# A nanobody interface on an HTH asnC-type domain-containing protein

The nanobody covered a surface of its target, an HTH asnC-type domain-containing protein from Candidatus Thorarchaeota, formed mainly by two loops. The longer ran from a strand into a helix and mixed hydrophobic with charged side chains, while the shorter joined two strands beside it. All structures and outcomes described here were computed, and statements about binding reflect predicted interface quality without experimental support.

Target sequence: MAKKHRPVAADEIDLKILEMLQEDSKLGIQTIAERIGKGISTVHARVKSLEDRGFIKKWCAILNPELLDRSTLALIFVTIRYRVPGKDEILSQKQFCEEISKHPFVQEVFVLGGQYDVFLKVRTKDTAEMNRFITEFLRELPAVDRTLTMFVMDSYLESLALGHLSGTP

Starting nanobody sequence: ELQLVESGGGLVQAGGSLTVSCAASGRTISDFVLGWSRQAPGKERELVAVINPYGNPDYADTVKGRFTISRDNAKNTLYLQMNSLKPEDTAMYYCAAKQLVNGDKQYWGQGTQVTVSG

Co-folded model of the target and the binder:
């Protein structure tokens, strides 16, 4: 059998179910079954199997930030200082990333290759709160060397969806 | 396991230049943050230069502008070019490495002595 590299693959039915669920997870089992031409018990078992096998990582709502007083979005690029003056330990980028990932304003943390070391996606109430996050929290962390902040002026698409899962053209 | 061996140390006159090297073996260094530490007599060891996997360096204020750290991932080697040397640069120089992603362990070489006279 496949080891960790090749688990039992999702088949075409599984992929159609995943496509529908990532678009609207409130679809009932009956509705899914009708659309793909399968029995309700079959779809119910497939969804449970997909969860158990880890194809669905979590169920959650996608919230509207503007209606919840989170109207400011910024993309922040960070360079890491790998040393502390007078010390011989190389600072851990992993520890920095794990710490920043716990901050409630931070939505995404990615390690980059190139001029910048880490990317952050951050939402706050307004630009004043964003400036306080940057100056009073982020830049006070010992691993942070420099930051470059790009405020998002308009958003056309923010999505976690995986397109083209099934064979439908 | 990663092994680090420094070379190129020696005696140099104040104002002179010297390059020290660190050869890595056992593993490639391409995903490591690399650095040079030094320990002067009676003092604690301190990092004076670091360079990440993408070639971005950072320096202690005491050496900035005089020292240049560089890496050659193809040769699995780290370098420190030291210019305008001063007697206070006299120290044992150590190569250091920590993996960027799984950076729990820091690796060290045996050290190479740099002595600046005059």
């Amino acid at each position: 059998m496949a080891k960790k590299h090749r688990p039992v693959a999702a088949d075409e039915i599984d992929l159609k179910i995943l496509e529908m669920l990532q678009e609207d997870s409130k679809l009932g089992i009956q509705t899914i079954a009708e659309r793909i031409g399968k029995g309700i018990s079959t779809v119910h078992a497939r969804v449970k199997s997909l969860e158990d096998r880890g194809f669905i990582k979590k169920w959650c709502a996608i919230l509207n930030p503007e209606l919840l007083d989170r109207s400011t979005l910024a993309l922040i690029f960070v360079t890491i200082r790998y040393r502390v003056p007078g010390k011989d330990e190389i600072l851990s980028q992993k520890q920095f990333c794990e710490e920043i990932s716990k901050h409630p304003f931070v939505q995404e943390v990615f390690v980059l290759g190139g001029q910048y070391d880490v990317f952050l996606k951050v939402r706050t109430k307004d630009t004043a709160e964003m400036n306080r996050f940057i100056t009073e929290f982020l830049r006070e962390l010992p691993a942070v060397d420099r930051t470059l902040t790009m405020f998002v002026m308009d958003s056309y698409l923010e999505s976690l969806a995986l397109g083209h899962l099934s064979g439908t053209p | 396991e990663l092994q680090l061996v420094e070379s190129g140390g020696g005696l140099v006159q104040a104002g002179g230049s010297l390059t020290v090297s660190c050869a890595a073996s056992g593993r490639t260094i391409s995903d490591f943050v690399l650095g040079w530490s030094r320990q002067a007599p009676g003092k604690e060891r301190e990092l004076v230069a670091v360079i990440n996997p993408y070639g971005n360096p950072d320096y202690a204020d005491t050496v900035k502008g005089r020292f240049t750290i560089s890496r050659d991932n193809a040769k699995n080697t780290l370098y420190l070019q030291m210019n305008s040397l001063k007697p206070e640069d006299t120290a044992m120089y150590y190569c250091a490495a920590k993996q960027l992603v799984n950076g729990d362990k820091q690796y060290w070489g045996q050290g190479t002595q740099v002595t600046v006279s005059g």

Residues are numbered sequentially along each chain, without an antibody numbering scheme. Each round made one change to the running best and was compared with it.

## CDR1 and CDR2 against the long loop

Round 1 made the change V33→W in CDR1, where valine lay against the target's Y82 and I90. The calculation disfavored it. Tryptophan kept both contacts and reached the target's Q93, but the binder's L100 lost its packing against target Y82 and Q93. The larger ring may have displaced a useful neighbor.

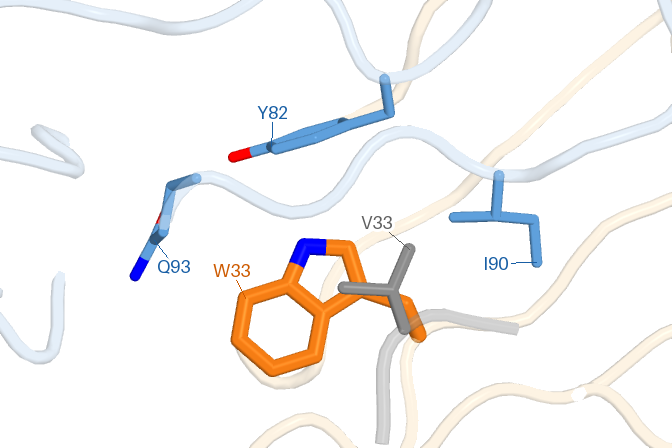
V33→W beside target Y82, I90 and Q93, with the old side chain gray, the new one orange and target residues blue. Each close-up shows one of several predicted models, with close polar atoms joined by dashes; some don't hold up in repeat predictions, and the text doesn't count them.

In round 2, V50→K replaced a CDR2 valine that rested on the target's Y82 and R83. Binding was predicted to weaken greatly, and the complex could not be modelled reliably. A long, positive side chain probably fitted poorly in a close-packed site beside an arginine.

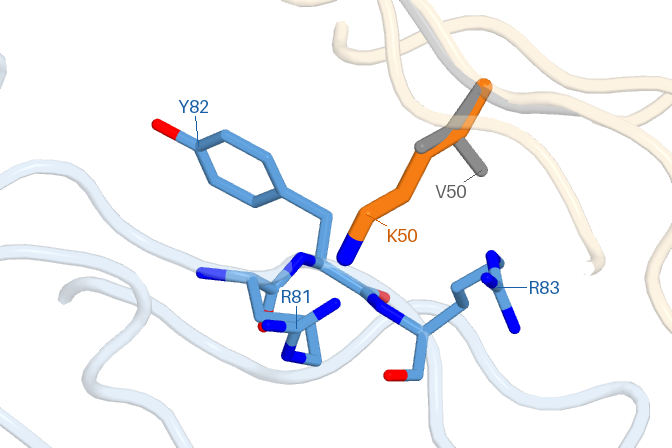
V50→K laid onto the earlier design's pose, with target R81, Y82 and R83.

Round 3 placed the opposite charge at the same valine, V50→E. This was strongly disfavored by the calculation, again without a dependable binding geometry. Because glutamate could in principle have paired with the target's R83, the two results suggested a site intolerant of either charge or of added length.

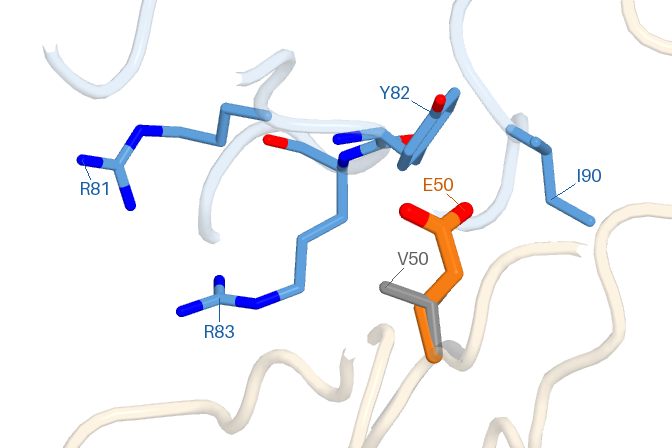
V50→E laid onto the earlier design's pose, with target R81, Y82, R83 and I90.

## CDR3 between the helix and the short loop

With the starting design still the running best, round 4 introduced L100→Y in CDR3, where leucine touched the target's Y82 and Q93. The change was predicted to strengthen binding and was carried forward. Tyrosine kept those contacts, packed against target V111 and hydrogen-bonded to target D117 and the L112 backbone, while its own backbone bonded to target Q93. A ring tipped with a hydroxyl apparently preserved the packing while reaching polar partners that leucine could not use.

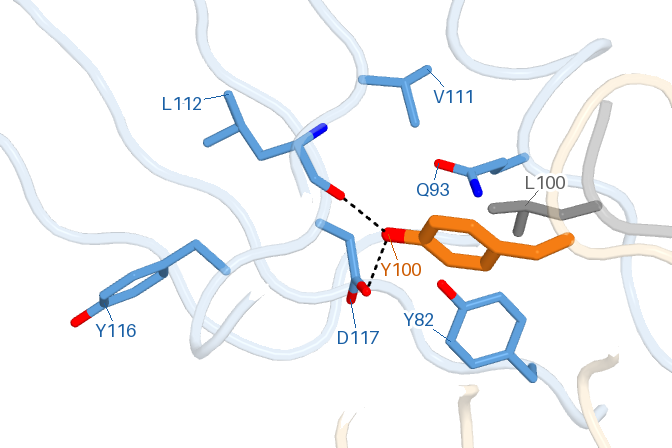
L100→Y among target Y82, Q93, V111, L112 and D117.

## Around the target's I90

Round 5 tested A96→D at the base of CDR3, where alanine only grazed the target's I90. The calculation heavily disfavored the variant and gave no trustworthy placement for it. Aspartate may have been cut off from water beside this hydrophobic residue, with nothing to offset its charge.

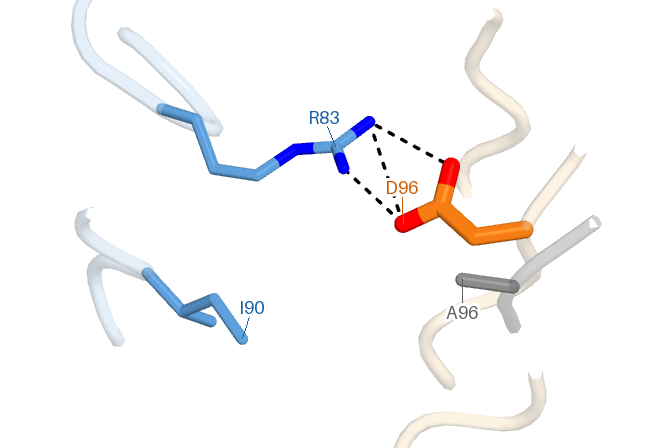
A96→D with target R83 and I90.

The binder's G35, in CDR1, also made marginal contact with target I90, and round 6 changed it, G35→V. A large loss of binding was predicted, and the orientation of the nanobody became uncertain. Although valine is chemically suited to isoleucine, there was probably no room for a branched side chain.

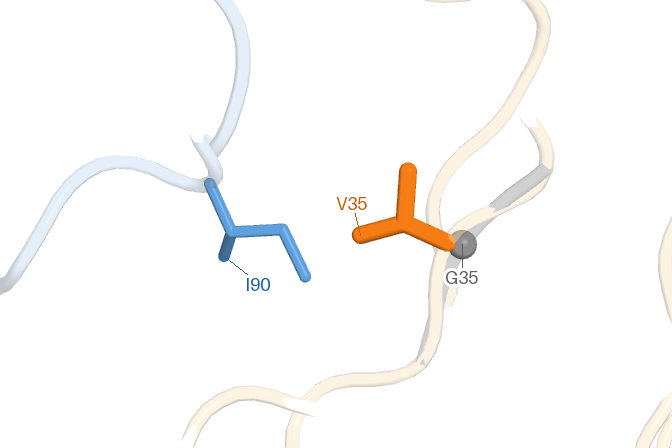
G35→V laid onto the earlier design's pose, with target I90.

Round 7 made K98→Q in CDR3. Lysine had formed a salt bridge with the target's E89, and had both packed against target I90 and hydrogen-bonded to its backbone. Favored by the calculation, the variant became the running best. Glutamine gave up the salt bridge but retained both I90 interactions. Elsewhere, binder S37 gained a hydrogen bond to the target's D88 backbone and binder N102 engaged target K94, while some packing was lost, including that of binder Y100 on target Y82. The salt bridge thus seemed dispensable, and a shorter, neutral side chain may have let the surrounding residues settle better.

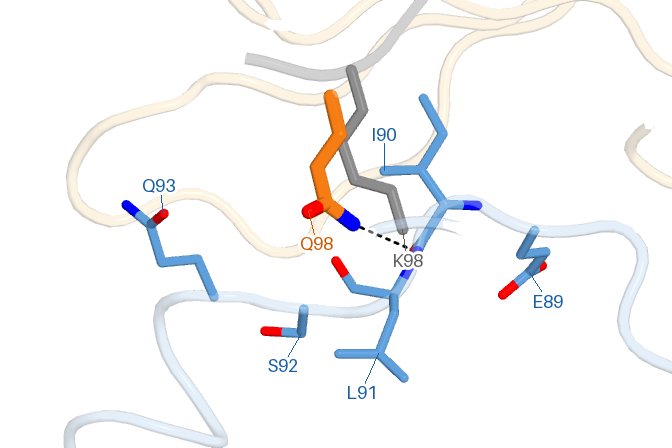
K98→Q alongside target E89, I90, L91, S92 and Q93.

## Around the target's Y82 and D117

In round 8, N52→D altered a CDR2 asparagine that leaned on the target's Y82 and hydrogen-bonded to its D117. Predicted binding was essentially unchanged, and asparagine was retained. Aspartate kept the packing without the hydrogen bond. Binder D104 also lost a bond to target S92, while binder Y100 regained contact with target Y82. The bond to D117 may have been of modest value, or its loss was compensated.

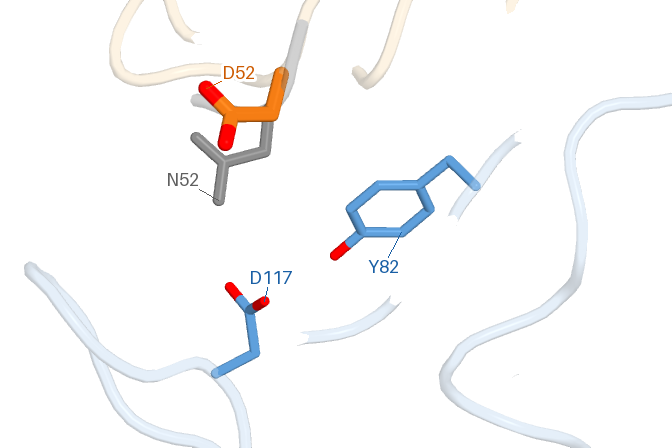
N52→D with target Y82 and D117.

Round 9 introduced Y100→E, replacing the tyrosine that linked the target's Q93, V111, L112 and D117. The calculation showed no clear preference, so the running best kept tyrosine. Glutamate lost those interactions and lay near the like charge of target D117, but it packed against and hydrogen-bonded to target Y82, and binder V101 picked up the contact with target V111. An alternative polar anchor may have compensated, although the contacts did not fully explain this tolerance.

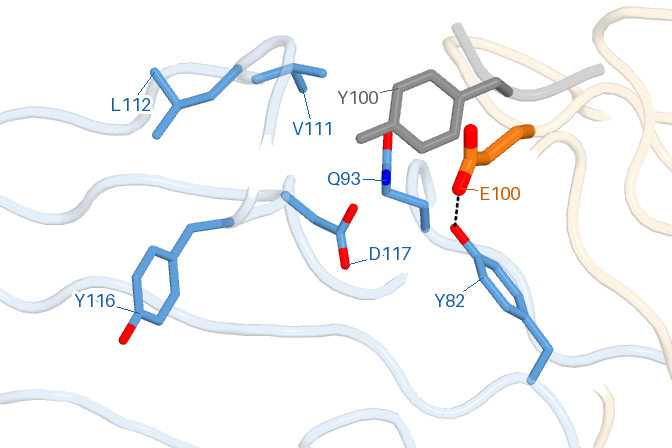
Y100→E among target Y82, Q93, V111, L112 and D117.

Round 10 returned to the CDR2 valine lying on the target's Y82 and R83, with V50→W. The change was predicted to weaken binding sharply, and no credible complex emerged. Since tryptophan is uncharged, size offered the simplest explanation common to all three replacements at this position.

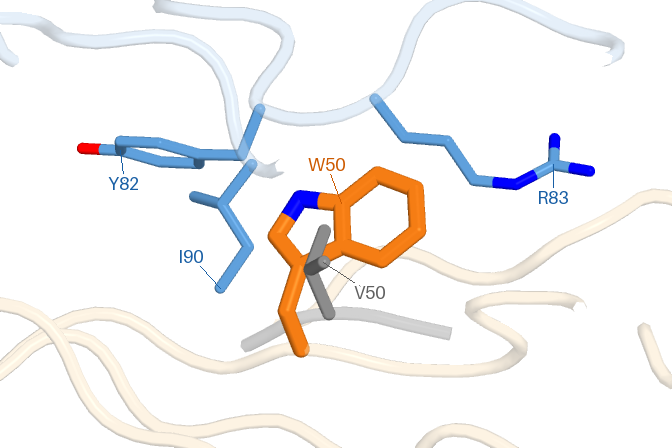
V50→W with target Y82, R83 and I90.

In round 11, Y100→P removed the ring that touched the target's Q93 and V111 and the hydroxyl that reached its L112 and D117. The calculation strongly disfavored this. Proline preserved only the packing and backbone hydrogen bond with target Q93. Binder N52 also lost its bond to target D117, and binder N102 parted from target K94. Unlike glutamate, proline offered no substitute polar group, and its rigidity may have distorted CDR3.

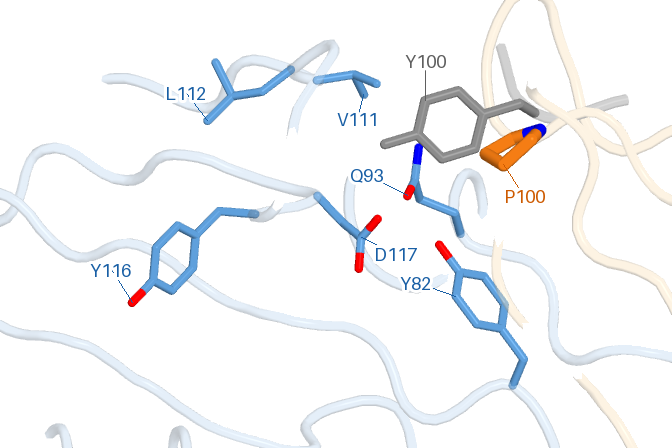
Y100→P among target Y82, Q93, V111, L112 and D117.

Round 12 made N56→R in CDR2, where asparagine by then only brushed the target's G114 and Q115. Stronger binding was predicted, and the change joined Y100 and Q98 in the running best. Arginine lay against target T79, hydrogen-bonded to the target's I80 backbone and formed a salt bridge with target D117. Its length and positive charge probably turned a little-used position into a link between two strands.

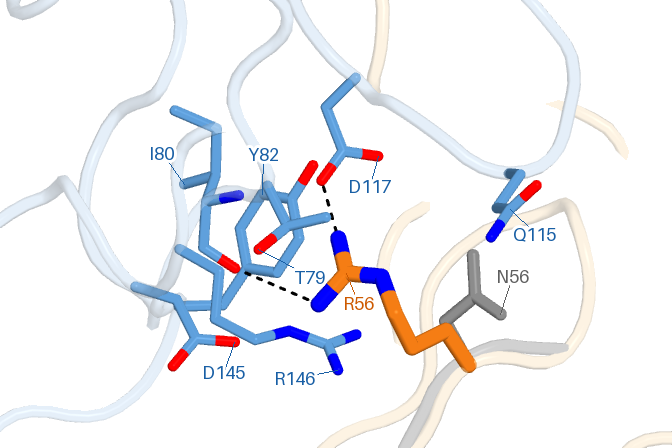
N56→R with target T79, I80, Y82, Q115 and D117.

Round 13 tested Y100→F, deleting only the hydroxyl that bonded to the target's D117 and L112 backbone. Computed binding fell steeply. Phenylalanine still touched target V111 and kept the backbone bond to target Q93, but it lost both side-chain hydrogen bonds and the packing on Q93. Together with the leucine, glutamate and proline variants, this suggested that a hydrogen-bonding side chain mattered more here than an aromatic ring alone.

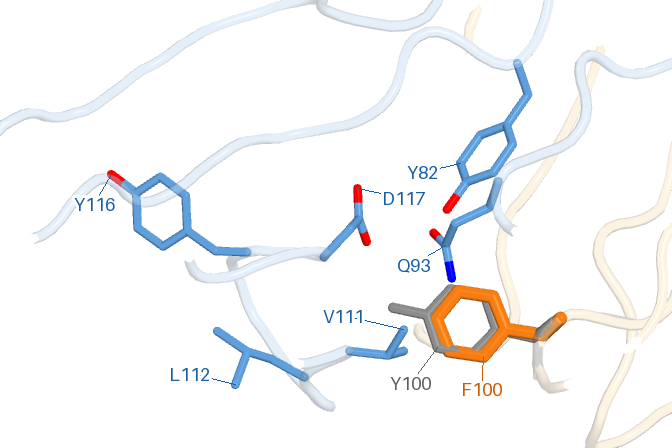
Y100→F among target Y82, Q93, V111, L112 and D117.

## The two ends of the long loop

In round 14, Q98→Y replaced the glutamine that held the target's I90 through packing and a hydrogen bond to its backbone. The variant was disfavored by the calculation by a wide margin. Tyrosine lay against target I90 and S92 and bonded to S92 and the Q93 backbone, but the bond to I90 disappeared. Binder Y100 also lost its bonds to target Q93 and L112, and binder N52 left target Y82. The bulky ring seemed to gain its contacts at the expense of more valuable ones.

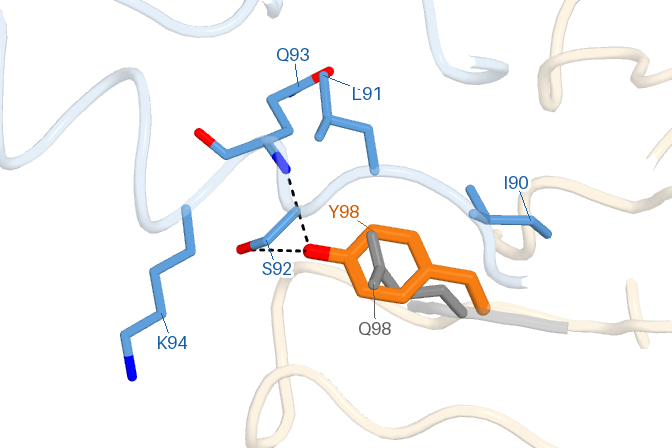
Q98→Y alongside target I90, L91, S92, Q93 and K94.

Round 15 introduced N52→M at the asparagine bridging the target's Y82 and D117. It was predicted to weaken binding greatly. Methionine kept the Y82 contact but not the hydrogen bond, while binder V50 lost its packing on target Y82 and binder R56 its bond to the target's I80 backbone. Aspartate had shed the D117 bond at little cost, albeit before R56 was present, so disturbance of neighbors by the longer side chain was the likelier cause.

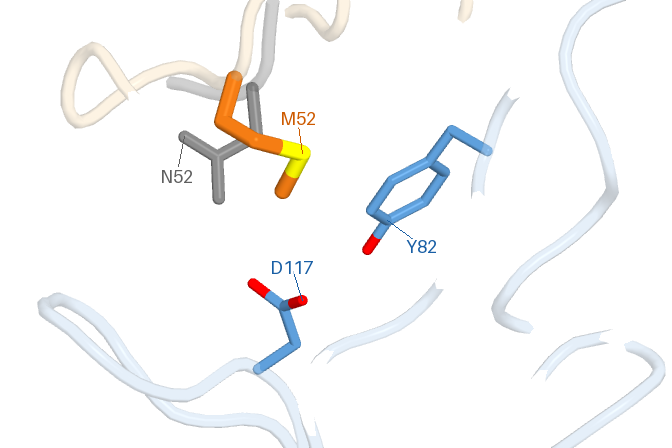
N52→M with target Y82 and D117.

## The interface as a whole

The best design overall combined K98→Q, L100→Y and N56→R. The calculation favored it greatly over the start and modelled its interface with confidence.

Its sequence was: ELQLVESGGGLVQAGGSLTVSCAASGRTISDFVLGWSRQAPGKERELVAVINPYGRPDYADTVKGRFTISRDNAKNTLYLQMNSLKPEDTAMYYCAAQQYVNGDKQYWGQGTQVTVSG

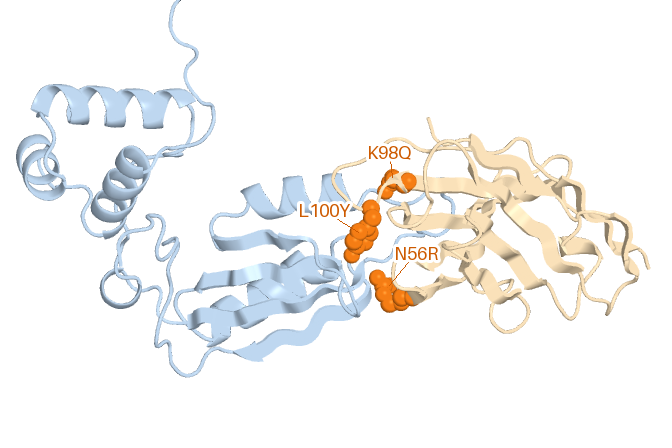
The whole final complex, with the target pale blue, the binder pale orange and side chains that differ from the start as orange spheres.

The predictions favored a binder that met the target's Y82 and I90 with small, nonpolar residues: valine at binder positions 33 and 50, glycine at 35 and alanine at 96. Around these they favored polar side chains of suitable reach. Position 100 called for hydrogen bonding, supplied by tyrosine to target L112 and D117, with glutamate a comparable alternative. Position 98 suited glutamine against the target's I90 backbone, position 56 an arginine extending to target D117, and position 52 a compact asparagine or aspartate. Binder L47, D58, Q106 and W108 also held the long loop, although no round tested them.

The predictions argued against added bulk at positions 33, 35, 50, 52 and 98, charge at 50 and 96, and a side chain without a polar group at 100. They also suggested that a new contact should be weighed against what its neighbors lose.